# Substitutions in a nanobody designed against HrpB1

The target was a bacterial HrpB1 family type III secretion system apparatus protein.

Target sequence: MNLTTCSNRLVSALVELLTWAARKGHLDEADRLLAALHVMRPNFVELNAYDAWLLIRRNRMADAAQLLRQLEGRELQPPFGPYVTALLAVCMSSLGDTSWRIYANQVLTRDEDAESVGLMNLLMGKREKSDANETSDASAKADAAELLRQAMSFSYMRA

Starting nanobody, numbered sequentially along the chain: QVQLQESGGGTVQPGGSLKLSCSAAPESDFVLNFMGWFRQAPGQEREFVAGIFGFFGLTYYADSVKGRFTISRDNAMNAVYLQMNSVKAEDTAVYYCAARRFSITRRPRPQEYYWGQGTQVTVSS

The predicted pose of the binder on its target:
């Protein structure tokens, strides 16, 4: 059976399930779904953003950043451009690389995707509290993985 | 061709509660990356109320409804709900369900909101 001929309805459902699994921390299940999706849709380059997301969830920030930089060079359908930049900012912040502010400001200034903007506002707020508190950089690394998991319910006004 | 079906609108007294529902018909080529609610009062521009985003799972609320309204999603039914509590006269509006999608077939489409037909919410004594 040729898996590339699986219906678009099935592929769409598997992407939704992958997203849910990643949010809930079912990372082994998410890895398996993602591996199958890569086989089913080898030209769906945006799936690599999910690979980076799972690496972040496993606290593999340097590996995630390497993958995300390769994706930056690709033509991505909206809204994956801002997603990739936002995930890069998370990785750089966790690694203690001050360039995260450049990526975060790029997402905020372009304002192309509300979810990516919201994540950058959370990251900016988390870093501000960490700088003002006695919290260490080790705490910031742990919080990067938690930040993506915590991106479930957070309220703010959109301009 | 996203089709959104709203329900749950009606008349409610100030301080009361109301629950709006919206469901999206299944579509084979797309994945939802946003579902939410906007509202429009007479003579006003359409304004954002609340939304759930599909990638990171963030929820957002307009300041005017924060703490009073709660948005939730039922992934099994591809539906979104707006629980409206402690309603005020200024909440009177037509409430529109909105969605955005991305393609799984690499056929790029412009990012745009897909809208329901709207459901009237009236807050009156």
């Amino acid at each position: 059976m040729n898996l590339t001929t699986c219906s678009n309805r099935l592929v769409s459902a598997l992407v939704e399930l992958l997203t849910w699994a990643a949010r809930k921390g079912h990372l082994d299940e998410a890895d398996r779904l993602l591996a199958a999706l890569h086989v089913m849709r080898p030209n769906f380059v945006e799936l690599n953003a999910y690979d980076a997301w799972l690496l972040i969830r496993r606290n593999r920030m340097a590996d995630a950043a390497q993958l995300l930089r390769q994706l930056e060079g690709r033509e991505l359908q909206p809204p994956f451009g801002p997603y990739v930049t936002a995930l890069l900012a998370v990785c750089m912040s966790s690694l203690g690389d001050t360039s995260w502010r450049i990526y975060a400001n790029q997402v905020l200034t372009r304002d192309e995707d509300a979810e990516s903007v919201g994540l950058m506002n959370l990251l900016m707020g988390k870093r501000e509290k960490s700088d003002a508190n006695e919290t260490s950089d080790a705490s910031a690394k742990a919080d990067a993985a938690e930040l993506l998991r915590q991106a479930m319910s957070f309220s703010y006004m959109r301009a | 061709q996203v089709q959104l079906q709203e329900s749950g609108g009606g008349t409610v007294q100030p301080g009361g509660s109301l629950k709006l529902s919206c469901s999206a018909a299944p579509e084979s080529d797309f994945v939802l990356n946003f579902m939410g609610w906007f509202r429009q009062a007479p003579g006003q521009e359409r304004e954002f109320v609340a939304g759930i985003f599909g990638f990171f799972g963030l929820t957002y609320y307009a300041d005017s409804v924060k703490g009073r309204f709660t948005i939730s999603r039922d992934n099994a039914m591809n539906a979104v709900y707006l629980q409206m509590n402690s309603v005020k006269a200024e909440d009177t509006a037509v409430y529109y369900c909105a969605a955005r999608r991305f393609s799984i077939t690499r056929r790029p489409r412009p990012q745009e909101y897909y809208w329901g037909q709207g459901t009237q919410v009236t807050v009156s004594s």

All structures and outcomes here were computed predictions, and none was measured in a laboratory.

## N33T, G54R, F55L and G57P

With N33T in CDR1 and G54R, F55L and G57P in CDR2, predicted affinity fell sharply, and no reliable pose remained. In the starting design, N33 had rested on target P79, while F55 lay among target Y50, W53, F80, Y83 and L87. The backbones of G54 and G57 had hydrogen-bonded to target R23 and E115, respectively. Leucine offers less surface than phenylalanine, and proline cannot donate a backbone hydrogen bond, but no single cause could be isolated.

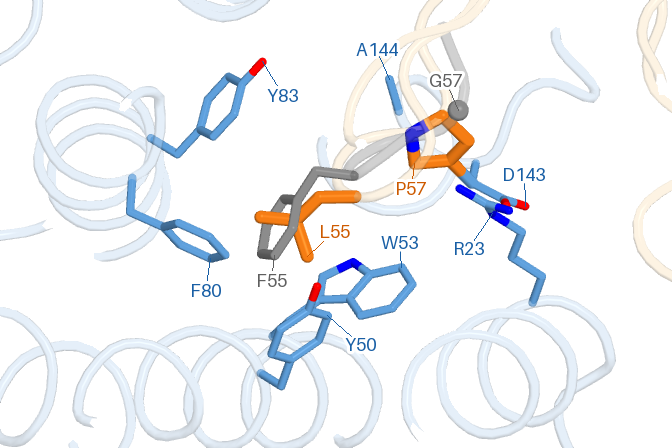
F55L and G57P with target R23, Y50, W53, F80 and Y83, showing old side chains in gray, new ones in orange and target residues in blue. In every panel, a dashed line is a polar contact in that particular model; some don't hold up in repeat predictions, and the text doesn't count them.

## L32H, F56Y, T59N and F102S

Combining L32H, F56Y, T59N and F102S made the modelled interface deteriorate severely, leaving the nanobody's placement uncertain. Its L32 and T59 had only grazed the target, whereas F56 had packed against target Y83, L87, E115, S116 and L119, and F102 in CDR3 against target F44 and F80. Adding a hydroxyl to one ring and removing the other may have spoiled this largely hydrophobic packing.

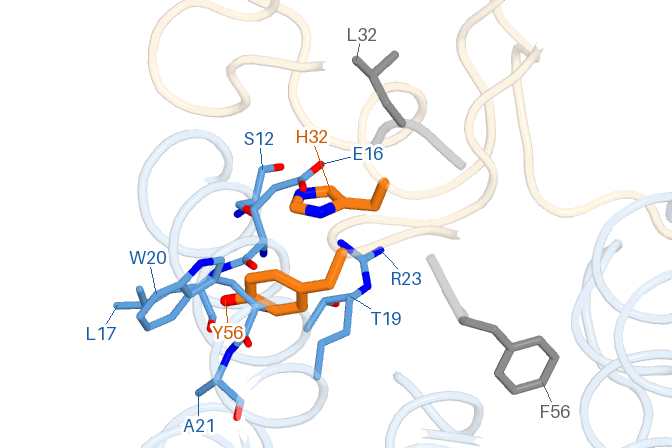
F56Y and L32H, overlaid on the baseline pose, with target E16, T19, W20 and R23.

## L58Q

The CDR2 substitution L58Q was predicted to bind far worse and gave no dependable pose. Leucine had nestled against target E115, G118, L119 and A151, with its backbone hydrogen-bonded to E115. Glutamine's polar amide was probably a poor match for this mostly nonpolar patch.

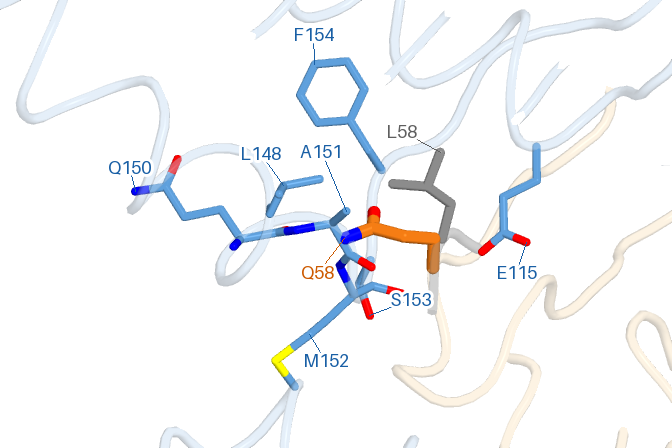
L58Q, overlaid on the baseline pose, with target E115, L148, A151 and M152.

## D29T

Predicted affinity decreased steeply with D29T in CDR1, and the complex could not be modelled with confidence. Aspartate had formed a hydrogen bond with target N8. Threonine can also form hydrogen bonds, but its branched, uncharged side chain may not reproduce the geometry of a carboxylate.

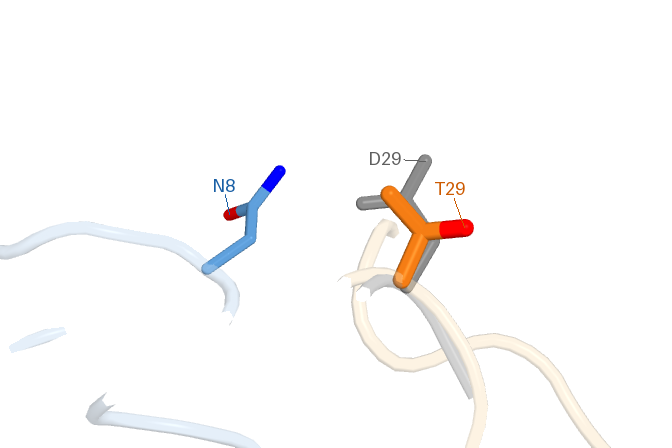
D29T with target N8.

## D29Y

D29Y was far inferior by the score, again without a trustworthy pose. Both a small and a large neutral replacement had now fared badly, suggesting that aspartate's particular shape or charge mattered beside target N8.

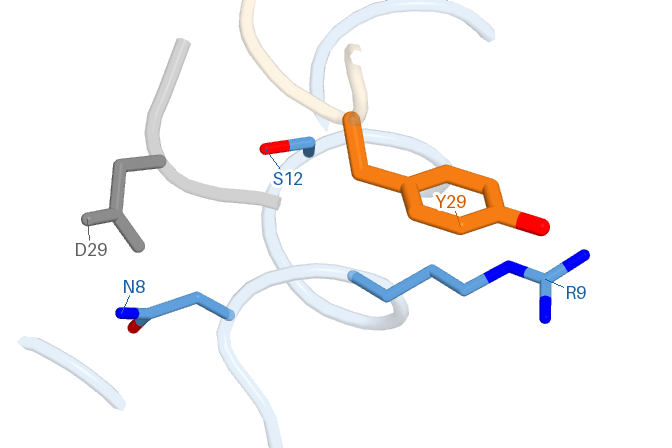
D29Y, overlaid on the baseline pose, with target N8, R9 and S12.

## Q111P

Q111P in CDR3 left predicted affinity essentially unchanged, so the starting design remained the baseline. Proline leaned on target P78 as glutamine had. Elsewhere, the nanobody lost the G54 hydrogen bond to target R23, but its framework R73 also no longer sat near that like charge, so the effects may have offset each other.

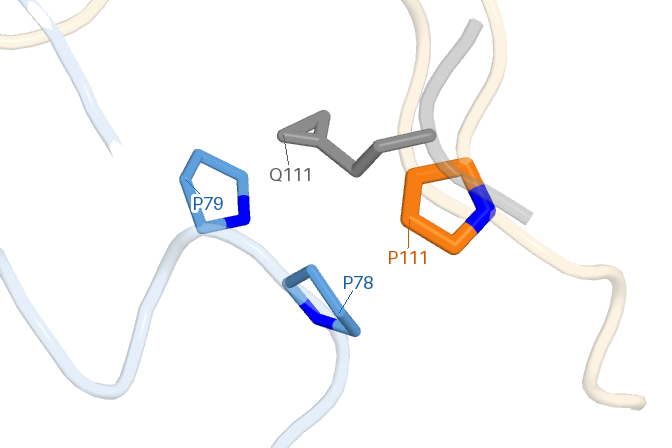
Q111P with target P78 and P79.

## G57R

With G57R, the modelled interface deteriorated drastically and no convincing pose emerged. Glycine had bonded to target E115 through its backbone. Although arginine might seem a natural partner for glutamate, this CDR2 position probably needed glycine's small size or conformational freedom, which would also fit the earlier result with proline.

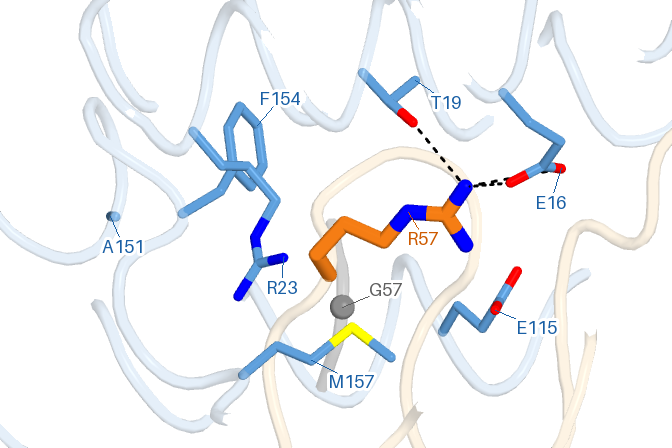
G57R with target E16, T19, R23 and E115.

## L32T

Predicted affinity rose greatly with L32T in CDR1, and this variant became the baseline. Leucine had merely brushed target E16, whereas T32 formed a backbone hydrogen bond to it. Threonine's compact, polar side chain may have helped the loop settle beside the acidic residue.

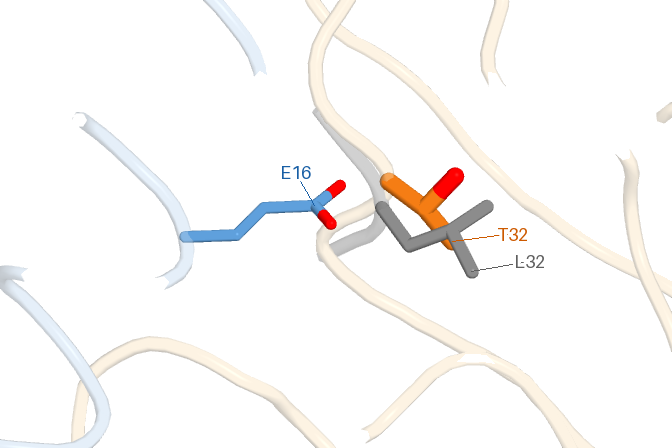
L32T with target E16.

## G54S, T59I, R106K and P110K

The variant carrying G54S and T59I in CDR2 and R106K and P110K in CDR3 was predicted to bind better, and all four substitutions were carried forward with T32. S54 traded glycine's hydrogen bond to target R23 for light contact. I59 began to graze target F154, S155 and M157, and K110 to graze target P78. Where R106 had skimmed target N43, K106 made a backbone hydrogen bond to target Q77.

The pose also shifted. Nanobody R107 gained a salt bridge with target E46, and nanobody R100 gained packing on target P79 and a hydrogen bond to target Y83, although F56 lost contact with target S116. The benefit may have come from this reseating of CDR3, but it could not be assigned to any one substitution.

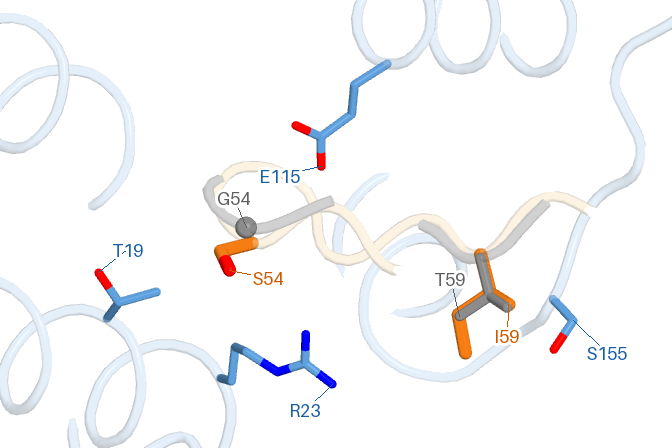
G54S and T59I with target T19, R23, E115 and S155.

## R107I

R107I in CDR3 was inferior to the new baseline by the score. Besides pairing with target E46, arginine had hydrogen-bonded to the backbone of target E75 and lain against target L76 and Q77. Isoleucine, shorter and uncharged, kept no stable contact. The hydrogen bonds from nanobody R100 to target Y83 and from nanobody K106 to target Q77 also disappeared, suggesting that R107 helped position the loop.

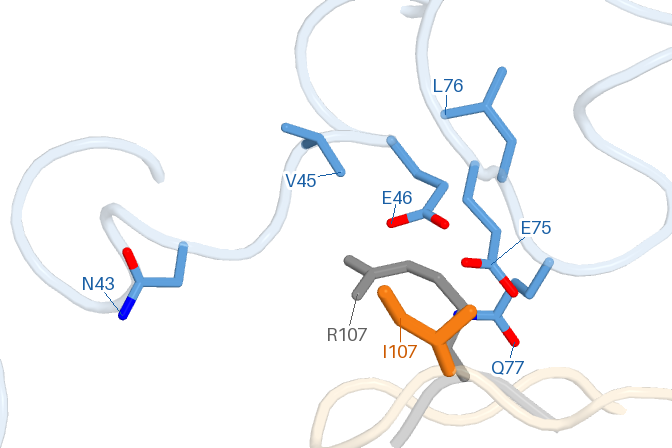
R107I with target E46, E75, L76 and Q77.

## F30Y, S54N, T105S and P108V

Together, F30Y, S54N, T105S and P108V were predicted to bind about as well as the baseline, and were not kept. Nanobody positions 30, 54 and 105 touched the target only lightly before and after, while V108 made looser contact with target Q77 than proline had. Nanobody R100 lost its contacts with target P79, Y83 and D113, but nanobody N33 gained a hydrogen bond to Y83, perhaps compensating.

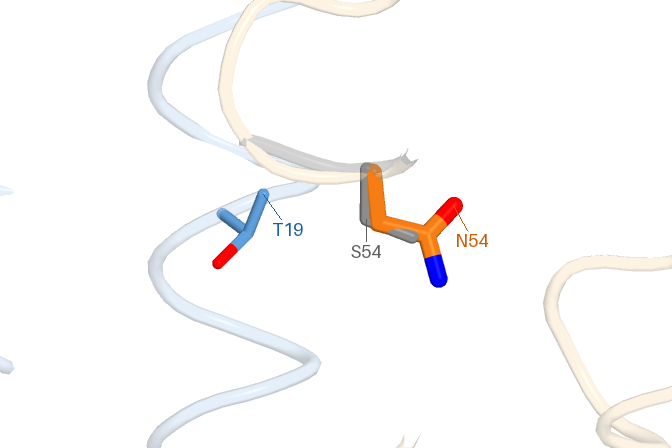
S54N with target T19.

## T32V, S54Y, I59L and R107P

Predicted affinity decreased with T32V, S54Y, I59L and R107P. Valine, shaped like threonine but lacking its hydroxyl, lost the backbone hydrogen bond to target E16. P107 made no lasting contact, giving up the salt bridge to target E46. Y54 remained peripheral, and L59 packed against target S155. The lost polar interactions plausibly outweighed the added packing.

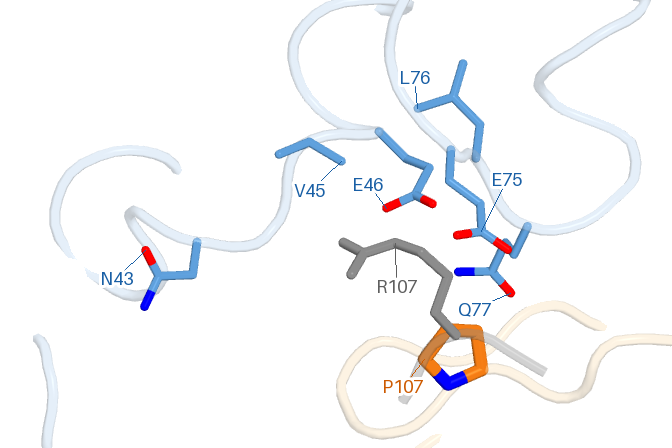
R107P with target E46, E75, L76 and Q77.

## F55Y, F102P, S103V and P108T

The modelled interface deteriorated heavily with F55Y, F102P, S103V and P108T, and the binding mode became unresolved. Nanobody F55 and F102 had both lain against aromatic target residues, while S103 and P108 had met target Q77 through a backbone hydrogen bond and packing, respectively. A hydroxyl in a hydrophobic site, a missing ring or a distorted CDR3 could each have contributed.

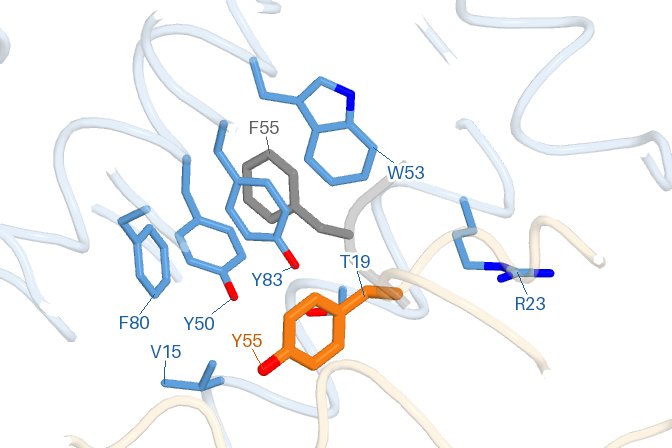
F55Y, overlaid on the baseline pose, with target Y50, W53, F80 and Y83.

## P108L

P108L in CDR3 was level with the baseline by the score and was not adopted. Leucine only brushed target Q77 and P78, where proline had packed against Q77, and nanobody F56 gained contact with target L148. As with valine, close packing at position 108 appeared dispensable.

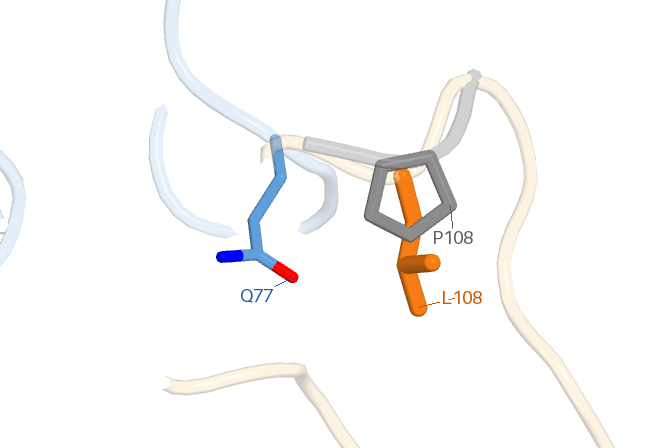
P108L with target Q77.

## R107P

On its own, R107P made predicted affinity fall. Proline touched target Q77 but could not replace arginine's bonds to target E46 and E75, and the nanobody's R100 and K106 again lost their hydrogen bonds. This substitution could therefore have accounted for the decline in the earlier combination containing it. With both isoleucine and proline faring worse, the position seemed to need arginine's reach and charge.

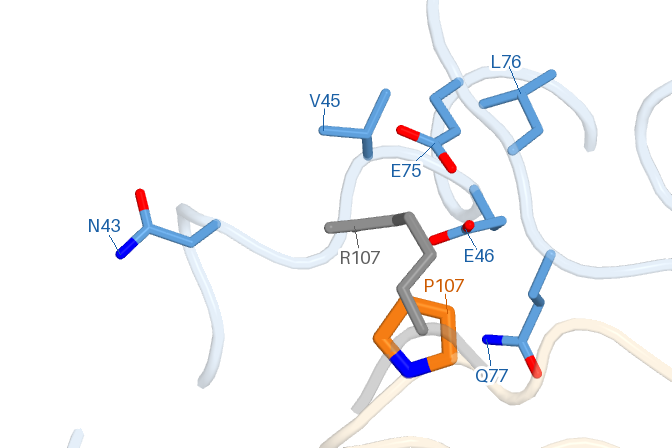
R107P with target E46, E75, L76 and Q77.

## S28G

Predicted affinity held steady with S28G in CDR1, and the baseline was retained. Glycine lost serine's packing on target R9 but preserved the hydrogen bond between their backbones, suggesting that the side chain contributed little. Meanwhile, nanobody R107 exchanged contacts with target E75 and L76 for target N43 and V45, while keeping its salt bridge.

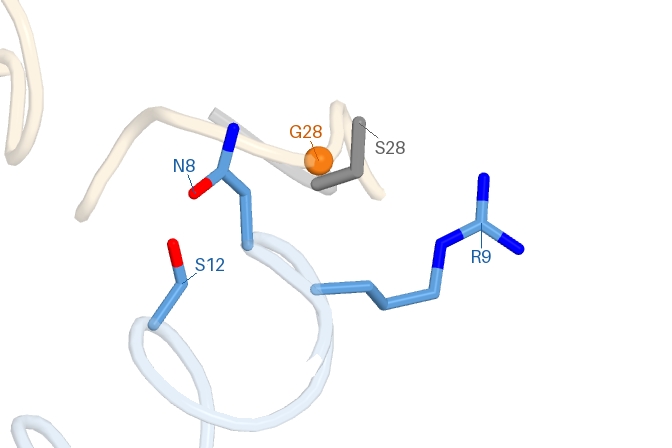
S28G with target N8, R9 and S12.

## The final design and the target's preferences

The best design carried L32T, G54S, T59I, R106K and P110K. It had a confidently modelled interface and was predicted to bind far better than the starting nanobody.

Final sequence: QVQLQESGGGTVQPGGSLKLSCSAAPESDFVTNFMGWFRQAPGQEREFVAGIFSFFGLIYYADSVKGRFTISRDNAMNAVYLQMNSVKAEDTAVYYCAARRFSITKRPRKQEYYWGQGTQVTVSS

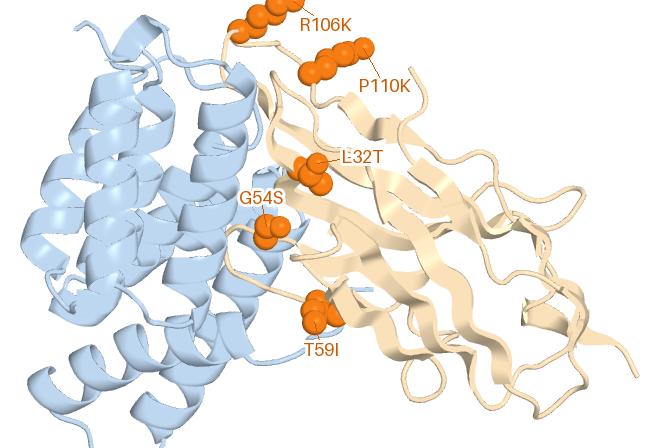
The whole final complex, with the target in pale blue, the nanobody in pale orange and side chains that differ from the start as orange spheres.

The predictions favored a hydrophobic center, with nanobody F55 and F56 against the target surface around Y83 and L87, L58 beside target L119, and F102 and I104 against target F44. Of these, only L58 was tested alone. The phenylalanines were changed only in combinations, and I104 was never varied.

Around that center, the predictions favored specific polar contacts: nanobody D29 with target N8, the backbone of T32 with target E16, the backbone of G57 with target E115, and R107 with target E46. Nanobody positions 28, 108 and 111 tolerated the replacements tried. The changes to avoid, by these predictions, were a polar side chain at 58, bulk or rigidity at 57, and loss of the aspartate at 29 or the arginine at 107.